# Editing a nanobody against a TIGR03618 family F420-dependent PPOX class oxidoreductase

Target, from Actinomycetota: MKPEVGELFSNANYAHLTTLREDGSPQARPVWTTVRDGQVAFFTQASSPKAANLARDGRVALSVVDNANPFRSAWIRGHVAGTIEGDDALTIIDGISEAYTGQPFPWRSGVVYLIEVDADGFAELPFVHAPRA

Starting nanobody, numbered sequentially: DVQLVESGGGVVQPGGSLRLSCVASGYPLRYALVGWYRQAPGKEREKVAHIFGFDAISYADSAKGRFTISRDESKNTVYLQMNSLRPEDTAAYYCRALRLIRLISYWGQGTLVTVSS

Here is the predicted structure of the unmutated complex.
Amino acid sequence: MKPEVGELFSNANYAHLTTLREDGSPQARPVWTTVRDGQVAFFTQASSPKAANLARDGRVALSVVDNANPFRSAWIRGHVAGTIEGDDALTIIDGISEAYTGQPFPWRSGVVYLIEVDADGFAELPFVHAPRA
Amino acid sequence: DVQLVESGGGVVQPGGSLRLSCVASGYPLRYALVGWYRQAPGKEREKVAHIFGFDAISYADSAKGRFTISRDESKNTVYLQMNSLRPEDTAAYYCRALRLIRLISYWGQGTLVTVSS
């Protein structure tokens, strides 16, 4: 995984996770991410559509924009390599939540998904973010 | 190869304190979910405390307010400070590191804590 990709997925930016619905169509949703040892992790509730999609087909794509500079972006294509539930998951979820909100996650449930990266990329476009007032 | 070595166990009177240490080699503990677990004779092993990342800490109800988990990254070491010890805290205490890549758990050999009057 490229260093800039790891940076963007680990700096409390809002990644968009794409999973596959039963008919093969894509579903995209924002998730919180962290990176450990070159592996991307996120979490969702076991009852969520994301969880149902991933149980059927573990292939994923993630895209993220740097909150500090929206012309810096990263993507990964990967697959679910493992999941964590129970007390182990809750502590990891709290760590992810603390990076985004400064607080542990208020819900005491969730499944952690571990993503093995198959391909990745980083782009920095030569623009300045200055939308008209 | 990943190894965890616990130390700091011993015999202590009720109300006493001990500090357990778990030193890791072969993997940075800052990347792992690290926990202390204990097993009393004839009982199942139970969680005492977890630490993950920079600030995520969780305690079993039996440990809250008495035990503190902490990490010293420069020494690749996780500690369990145990205060106000009770006879029911008597157990073998184990350090566990869960490496998220491939979901491999590593366990130390344990350190014995005996609380007796």
């Amino acid at each position: 995984m490229k260093p800039e990709v790891g940076e963007l997925f680990s700096n409390a930016n809002y990644a968009h996770l794409t999973t596959l619905r039963e008919d093969g169509s894509p579903q995209a949703r924002p998730v919180w991410t962290t990176v450990r040892d070159g592996q991307v992790a996120f979490f969702t509730q076991a009852s969520s559509p994301k969880a149902a999609n991933l149980a059927r087909d573990g292939r994923v794509a993630l895209s993220v924009v740097d909150n500090a500079n929206p012309f810096r972006s990263a993507w990964i294509r990967g697959h679910v390599a493992g999941t964590i539930e129970g007390d182990d998951a809750l502590t990891i979820i709290d760590g992810i939540s603390e990076a985004y909100t400064g607080q542990p996650f208020p819900w005491r449930s969730g499944v952690v998904y571990l993503i093995e990266v198959d391909a990745d990329g980083f782009a920095e476009l030569p623009f300045v973010h200055a939308p008209r007032a | 190869d990943v190894q965890l070595v616990e130390s700091g166990g011993g015999v202590v009177q009720p109300g006493g304190s001990l500090r357990l240490s778990c030193v890791a080699s072969g993997y940075p503990l800052r990347y792992a979910l690290v926990g202390w677990y204990r097993q009393a004779p004839g009982k199942e092993r139970e969680k005492v405390a977890h630490i993950f990342g920079f600030d995520a800490i969780s305690y079993a109800d039996s440990a809250k307010g008495r035990f503190t988990i902490s990490r010293d990254e420069s020494k690749n070491t996780v500690y369990l400070q145990m205060n106000s010890l009770r006879p029911e805290d008597t157990a073998a205490y184990y350090c566990r590191a869960l490496r998220l890549i491939r979901l491999i758990s590593y366990w130390g050999q344990g350190t014995l804590v005996t609380v007796s009057s």

All structures and binding outcomes here were predicted by computer rather than measured.

## Y31->R, D55->S, L98->F, L103->F

In the starting binder, the first baseline, Y31 touched target R36, D55 faced the like-charged target E98, L98 met target D88, and L103 covered target G82, I84 and L114. The mutant's predicted hold was far weaker.

The binder shifted. R31 formed a salt bridge with target D37, S55 hydrogen-bonded to target S10 and T34, and F98 kept leucine's contact. F103 merely grazed target T83, so lost packing may have contributed.

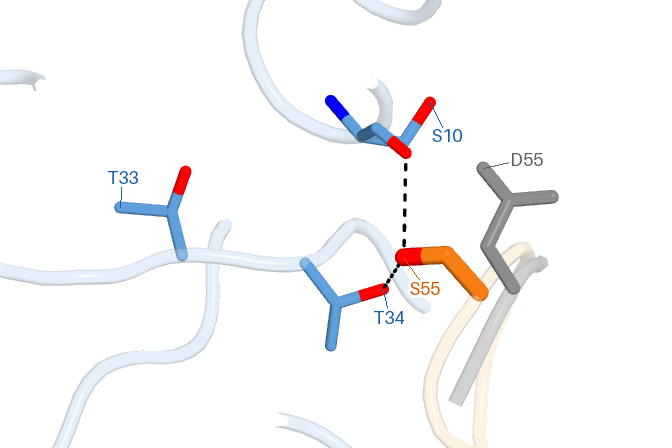
D55->S near target S10 and T34, with the old binder overlaid on the new pose (old side chain gray, new orange, target blue). Only one of the repeated predictions is pictured each time, with dashes for its possible hydrogen bonds; the description keeps to bonds found in a majority of the models.

## G53->S, R96->V, L100->I, L103->I

G53 grazed target R36, R96 formed a salt bridge with target D88, and both leucines touched target L114. The binder bearing these edits fell far below the baseline in predicted binding. It could not be placed reliably, perhaps partly because valine cannot pair with an acid.

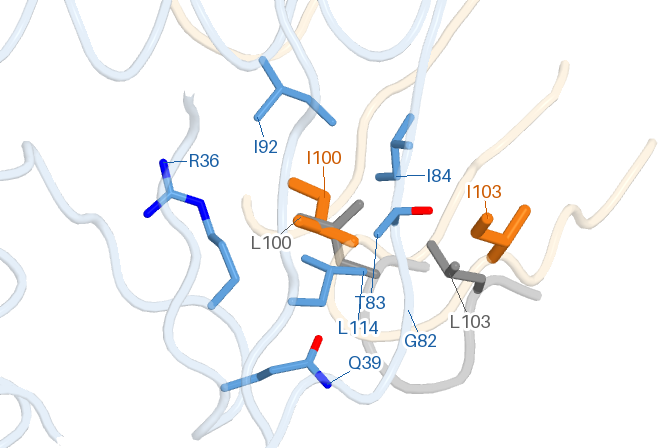
L100->I and L103->I near target R36, I84 and L114, overlaid on the baseline pose.

## Y31->R

Y31 had rested against target R36. So here was the deal with this mutant: it was predicted to bind worse.

R31 paired with target D37, but the binder shifted and its Y27 lost a hydrogen bond to that same aspartate. The new salt bridge apparently did not repay the rearrangement.

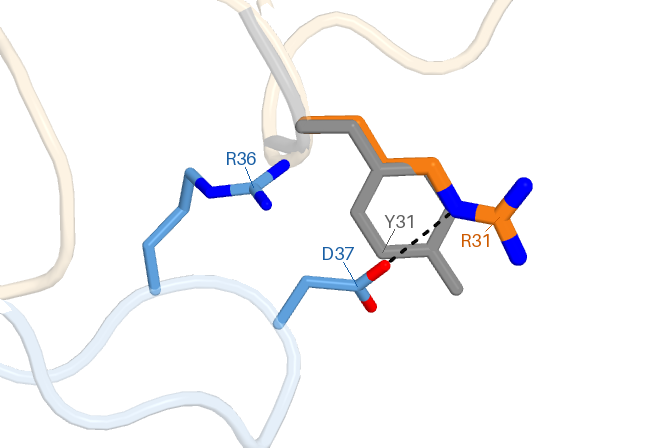
Y31->R near target R36 and D37, with the old binder overlaid on the new pose.

## L98->V

L98 had leaned on target D88. With valine, the modelled grip was much weaker. V98 scarcely reached that aspartate, and binder L103 lost target G82, suggesting that leucine's length mattered.

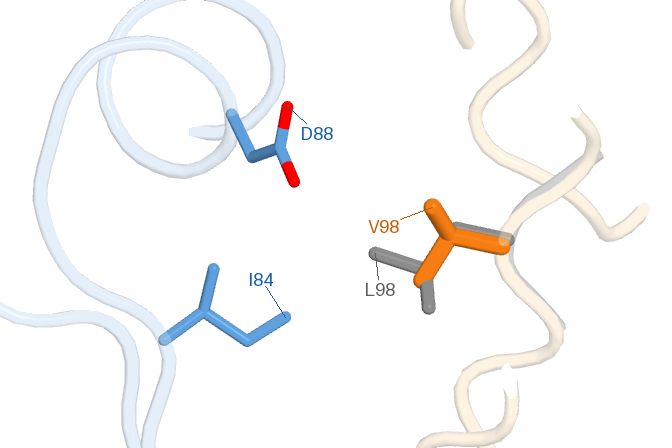
L98->V beside target I84 and D88.

## L33->I, D55->Y, R99->Y, I101->F

L33 touched target D88 and T91, and D55 met target E98. I101 lay against target D37, which binder R99 only brushed. This mutant greatly underperformed the baseline in the prediction. No dependable pose emerged to explain why.

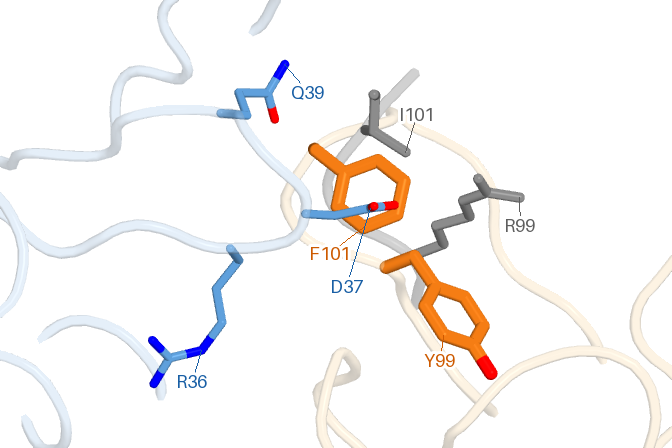
I101->F and R99->Y near target D37 and Q39, overlaid on the baseline pose.

## H50->N

H50, in CDR2, touched target D87 and D88 and hydrogen-bonded to target T91. The verdict was better predicted binding, and this mutant became the baseline.

N50 hydrogen-bonded to target D88 and still touched T91, which binder F52 now reached too. The smaller amide probably suited this polar helix surface.

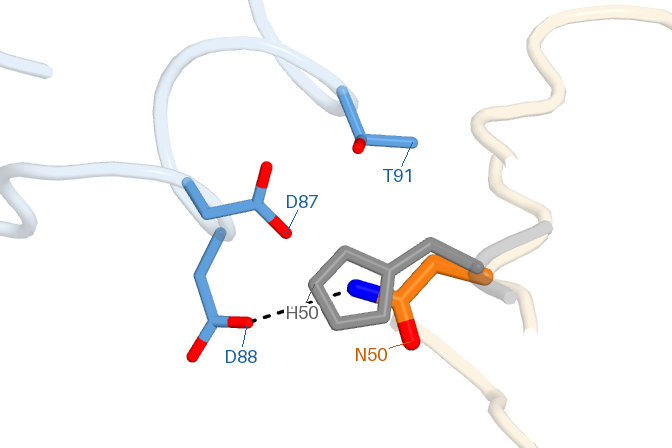
H50->N beside target D87, D88 and T91.

## L33->H, N50->Q, F52->W, R96->H

L33, N50 and R96 all engaged target D88, while F52 lay against target R36, T91 and I92. The mutant's computed hold was far weaker. Its placement was uncertain, plausibly because several contacts with one helix were disturbed together.

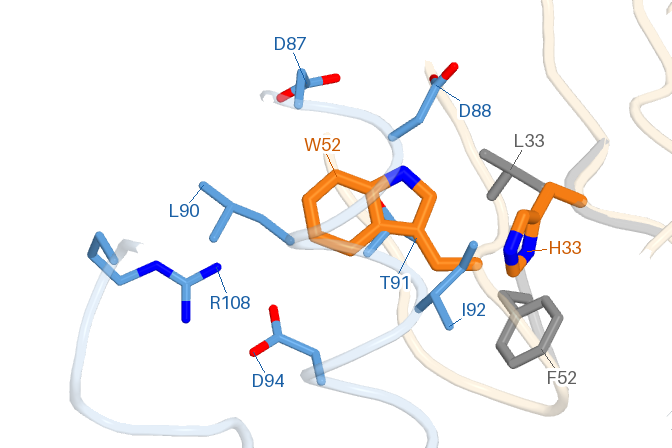
F52->W and L33->H near target D88, T91 and I92, overlaid on the baseline pose.

## R30->Y

R30, in CDR1, only skimmed target R36. The binder bearing tyrosine was predicted to underperform the baseline. Y30 made fuller contact with that arginine, so the contacts did not explain the decline.

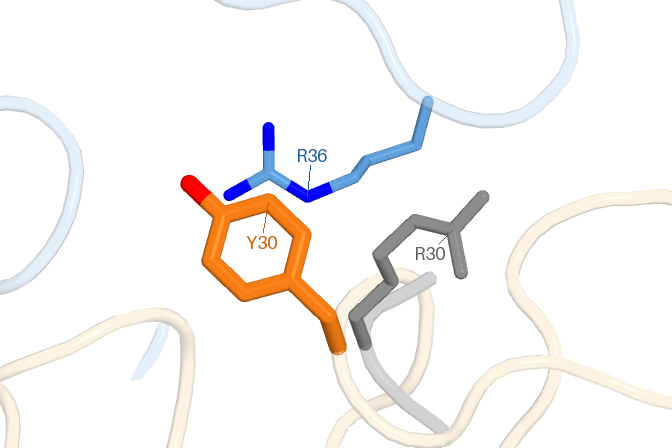
R30->Y beside target R36.

## N50->H, F54->E, D55->V, I101->L

N50 hydrogen-bonded to target D88, F54 had no lasting partner, D55 grazed target E98, and I101 brushed target D37 and Q39. Here was the upshot: the mutant was predicted to bind better, and it became the baseline.

H50 recovered its original contacts, V55 settled against target E98, and L101 against target D37 and Q39. E54 remained unengaged. Binder Y31 gained a backbone hydrogen bond to target R36, while binder A56 lost one to target E98. Removing an acid near an acid and tightening CDR3 packing may have helped, but no edit was isolated.

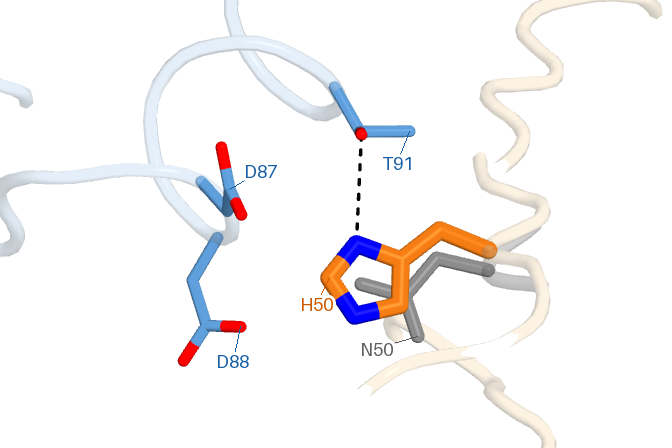
N50->H beside target D87, D88 and T91.

## Y27->I

Y27, in CDR1, touched and hydrogen-bonded to target D37. With isoleucine, the predicted hold was much weaker. I27 made no stable contact, probably because it lacked tyrosine's reach and hydroxyl.

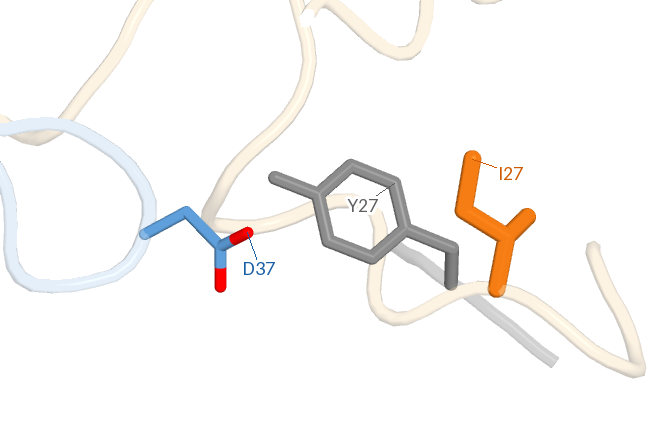
Y27->I near target D37.

## L100->R

L100, in CDR3, nestled against target R36 and L114. The binder bearing arginine trailed the baseline badly in modelled binding. It found no reliable pose; a positive charge likely fitted poorly between an arginine and a leucine.

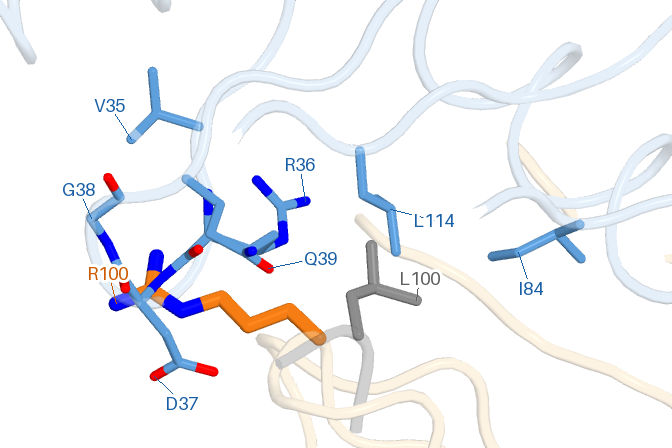
L100->R near target R36 and L114, overlaid on the baseline pose.

## Y27->I, L33->F, A56->K, L100->F

Y27 bonded to target D37, L33 and A56 lined the target helix from D88 to D94, and L100 touched target R36 and L114. The result was far worse predicted binding. The pose was unresolved. Y27->I had already been costly alone, and the larger side chains may have added crowding.

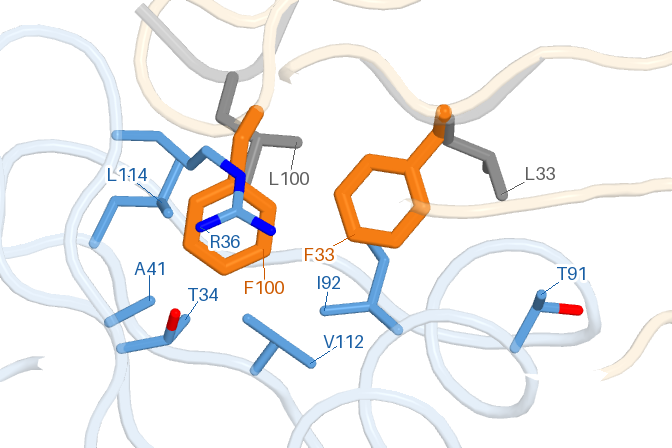
L100->F and L33->F near target R36, I92 and L114, overlaid on the baseline pose.

## Y27->A

Y27 had supplied a hydrogen bond to target D37. In the alanine mutant, the computed grip was weaker. That contact vanished, as did binder Y31's backbone bond to target R36. Why alanine cost less than isoleucine was unclear from the contacts.

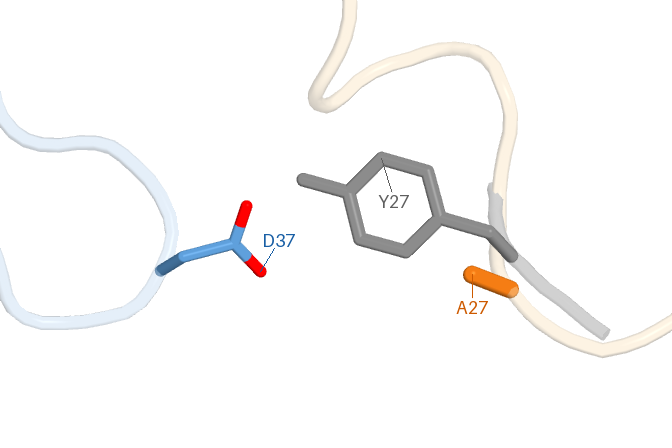
Y27->A near target D37.

## Y27->R

This edit replaced the same partner of target D37 with a positive residue. The mutant fell far short of the baseline in predicted binding. R27 formed no lasting contact, and binder Y31 lost its backbone bond. Opposite charge alone apparently could not replace tyrosine's fit.

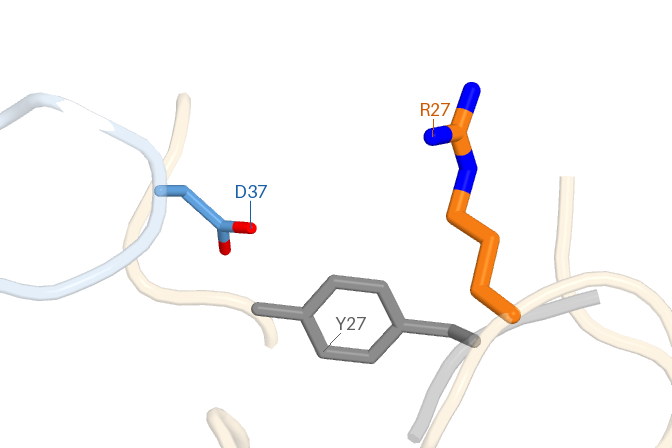
Y27->R near target D37.

## Y27->T, F52->H, L98->E, L101->H

Y27 and L101 touched target D37, F52 met target R36, T91 and I92, and L98 met target D88. So here was the deal: predicted binding was far worse. No trustworthy pose remained. Lost hydrophobic packing and repulsion between binder E98 and target D88 were plausible causes.

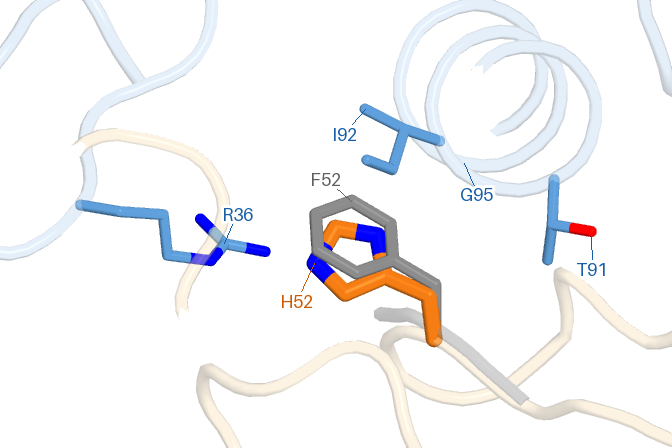
F52->H near target R36, T91 and I92, overlaid on the baseline pose.

## F52->M

F52 had spanned target R36, T91 and I92. With methionine, the modelled hold was much weaker. M52 lost target T91, and binder Y31 came away from target R36. The rigid ring may have supported neighboring contacts better than a flexible chain did.

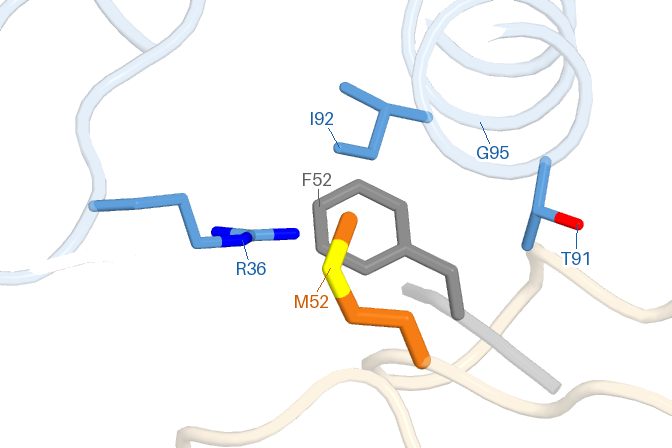
F52->M beside target R36, T91 and I92.

## Y31->N, R96->M, L100->Q, L101->V

Y31 and L100 touched target R36, R96 paired with target D88, and L101 met target D37 and Q39. The binder bearing these edits was predicted to underperform the baseline severely. It could not be positioned with confidence, possibly because it gave up both a salt bridge and nonpolar surface.

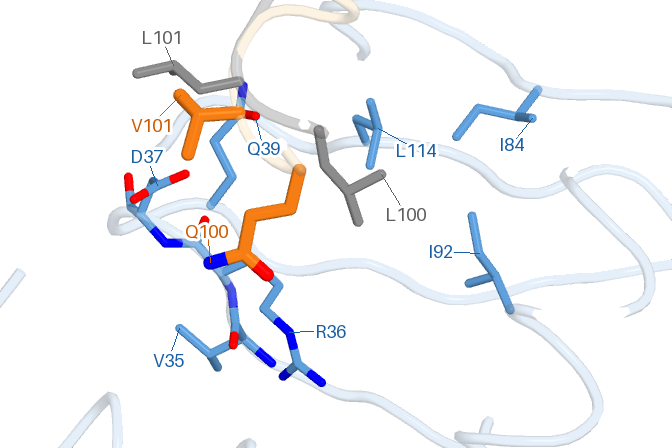
L100->Q and L101->V near target R36, D37 and L114, overlaid on the baseline pose.

## G53->K

G53, in CDR2, made only glancing contact with target R36. The verdict was much worse predicted binding. K53 hydrogen-bonded to target T34 but brought positive charge beside target R36, which lost its bond to binder Y31. Repulsion probably outweighed the gain.

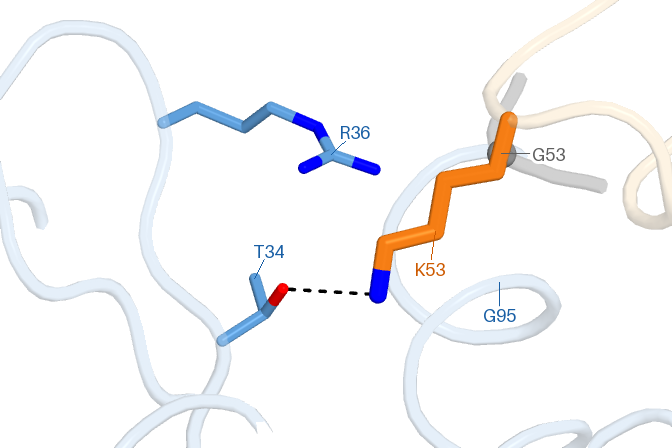
G53->K beside target T34 and R36.

## The best design

The best design came from N50->H, F54->E, D55->V and I101->L: DVQLVESGGGVVQPGGSLRLSCVASGYPLRYALVGWYRQAPGKEREKVAHIFGEVAISYADSAKGRFTISRDESKNTVYLQMNSLRPEDTAAYYCRALRLLRLISYWGQGTLVTVSS

With histidine restored, it differed from the start only by F54->E, D55->V and I101->L. Its predicted binding was far better than the start's, and its interface was modelled with confidence.

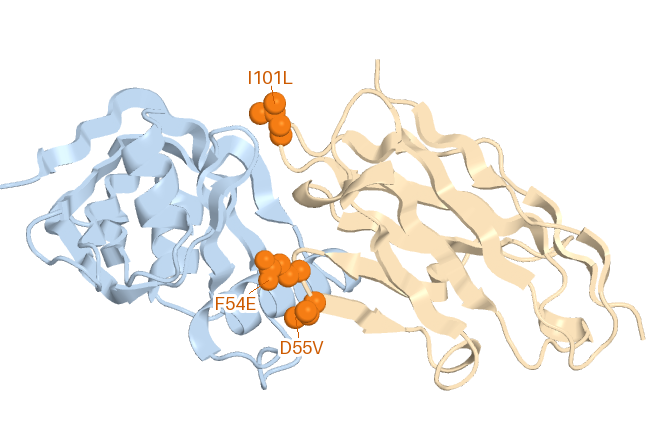
The final complex, with the target pale blue, the binder pale orange and side chains differing from the start as orange spheres.

## What this target wants from a binder

Around target R36 and D37, the predictions favored tyrosines at binder positions 27 and 31, with binder F52 reaching across to the helix. They favored CDR3 leucines: L98 against target D88, L100 against target R36 and L114, and, on evidence from combined edits only, L101 and L103.

Along the acidic helix, the favored designs kept binder L33 for packing, R96 for a salt bridge, and a hydrogen-bonding residue at 50. Asparagine beat histidine there in isolation but was never tried alongside the final edits, which included a neutral V55 facing target E98.

The predictions argued against positive side chains at binder positions 27, 31, 53 and 100, against shortening L98, and against giving up the rings of Y27 or F52.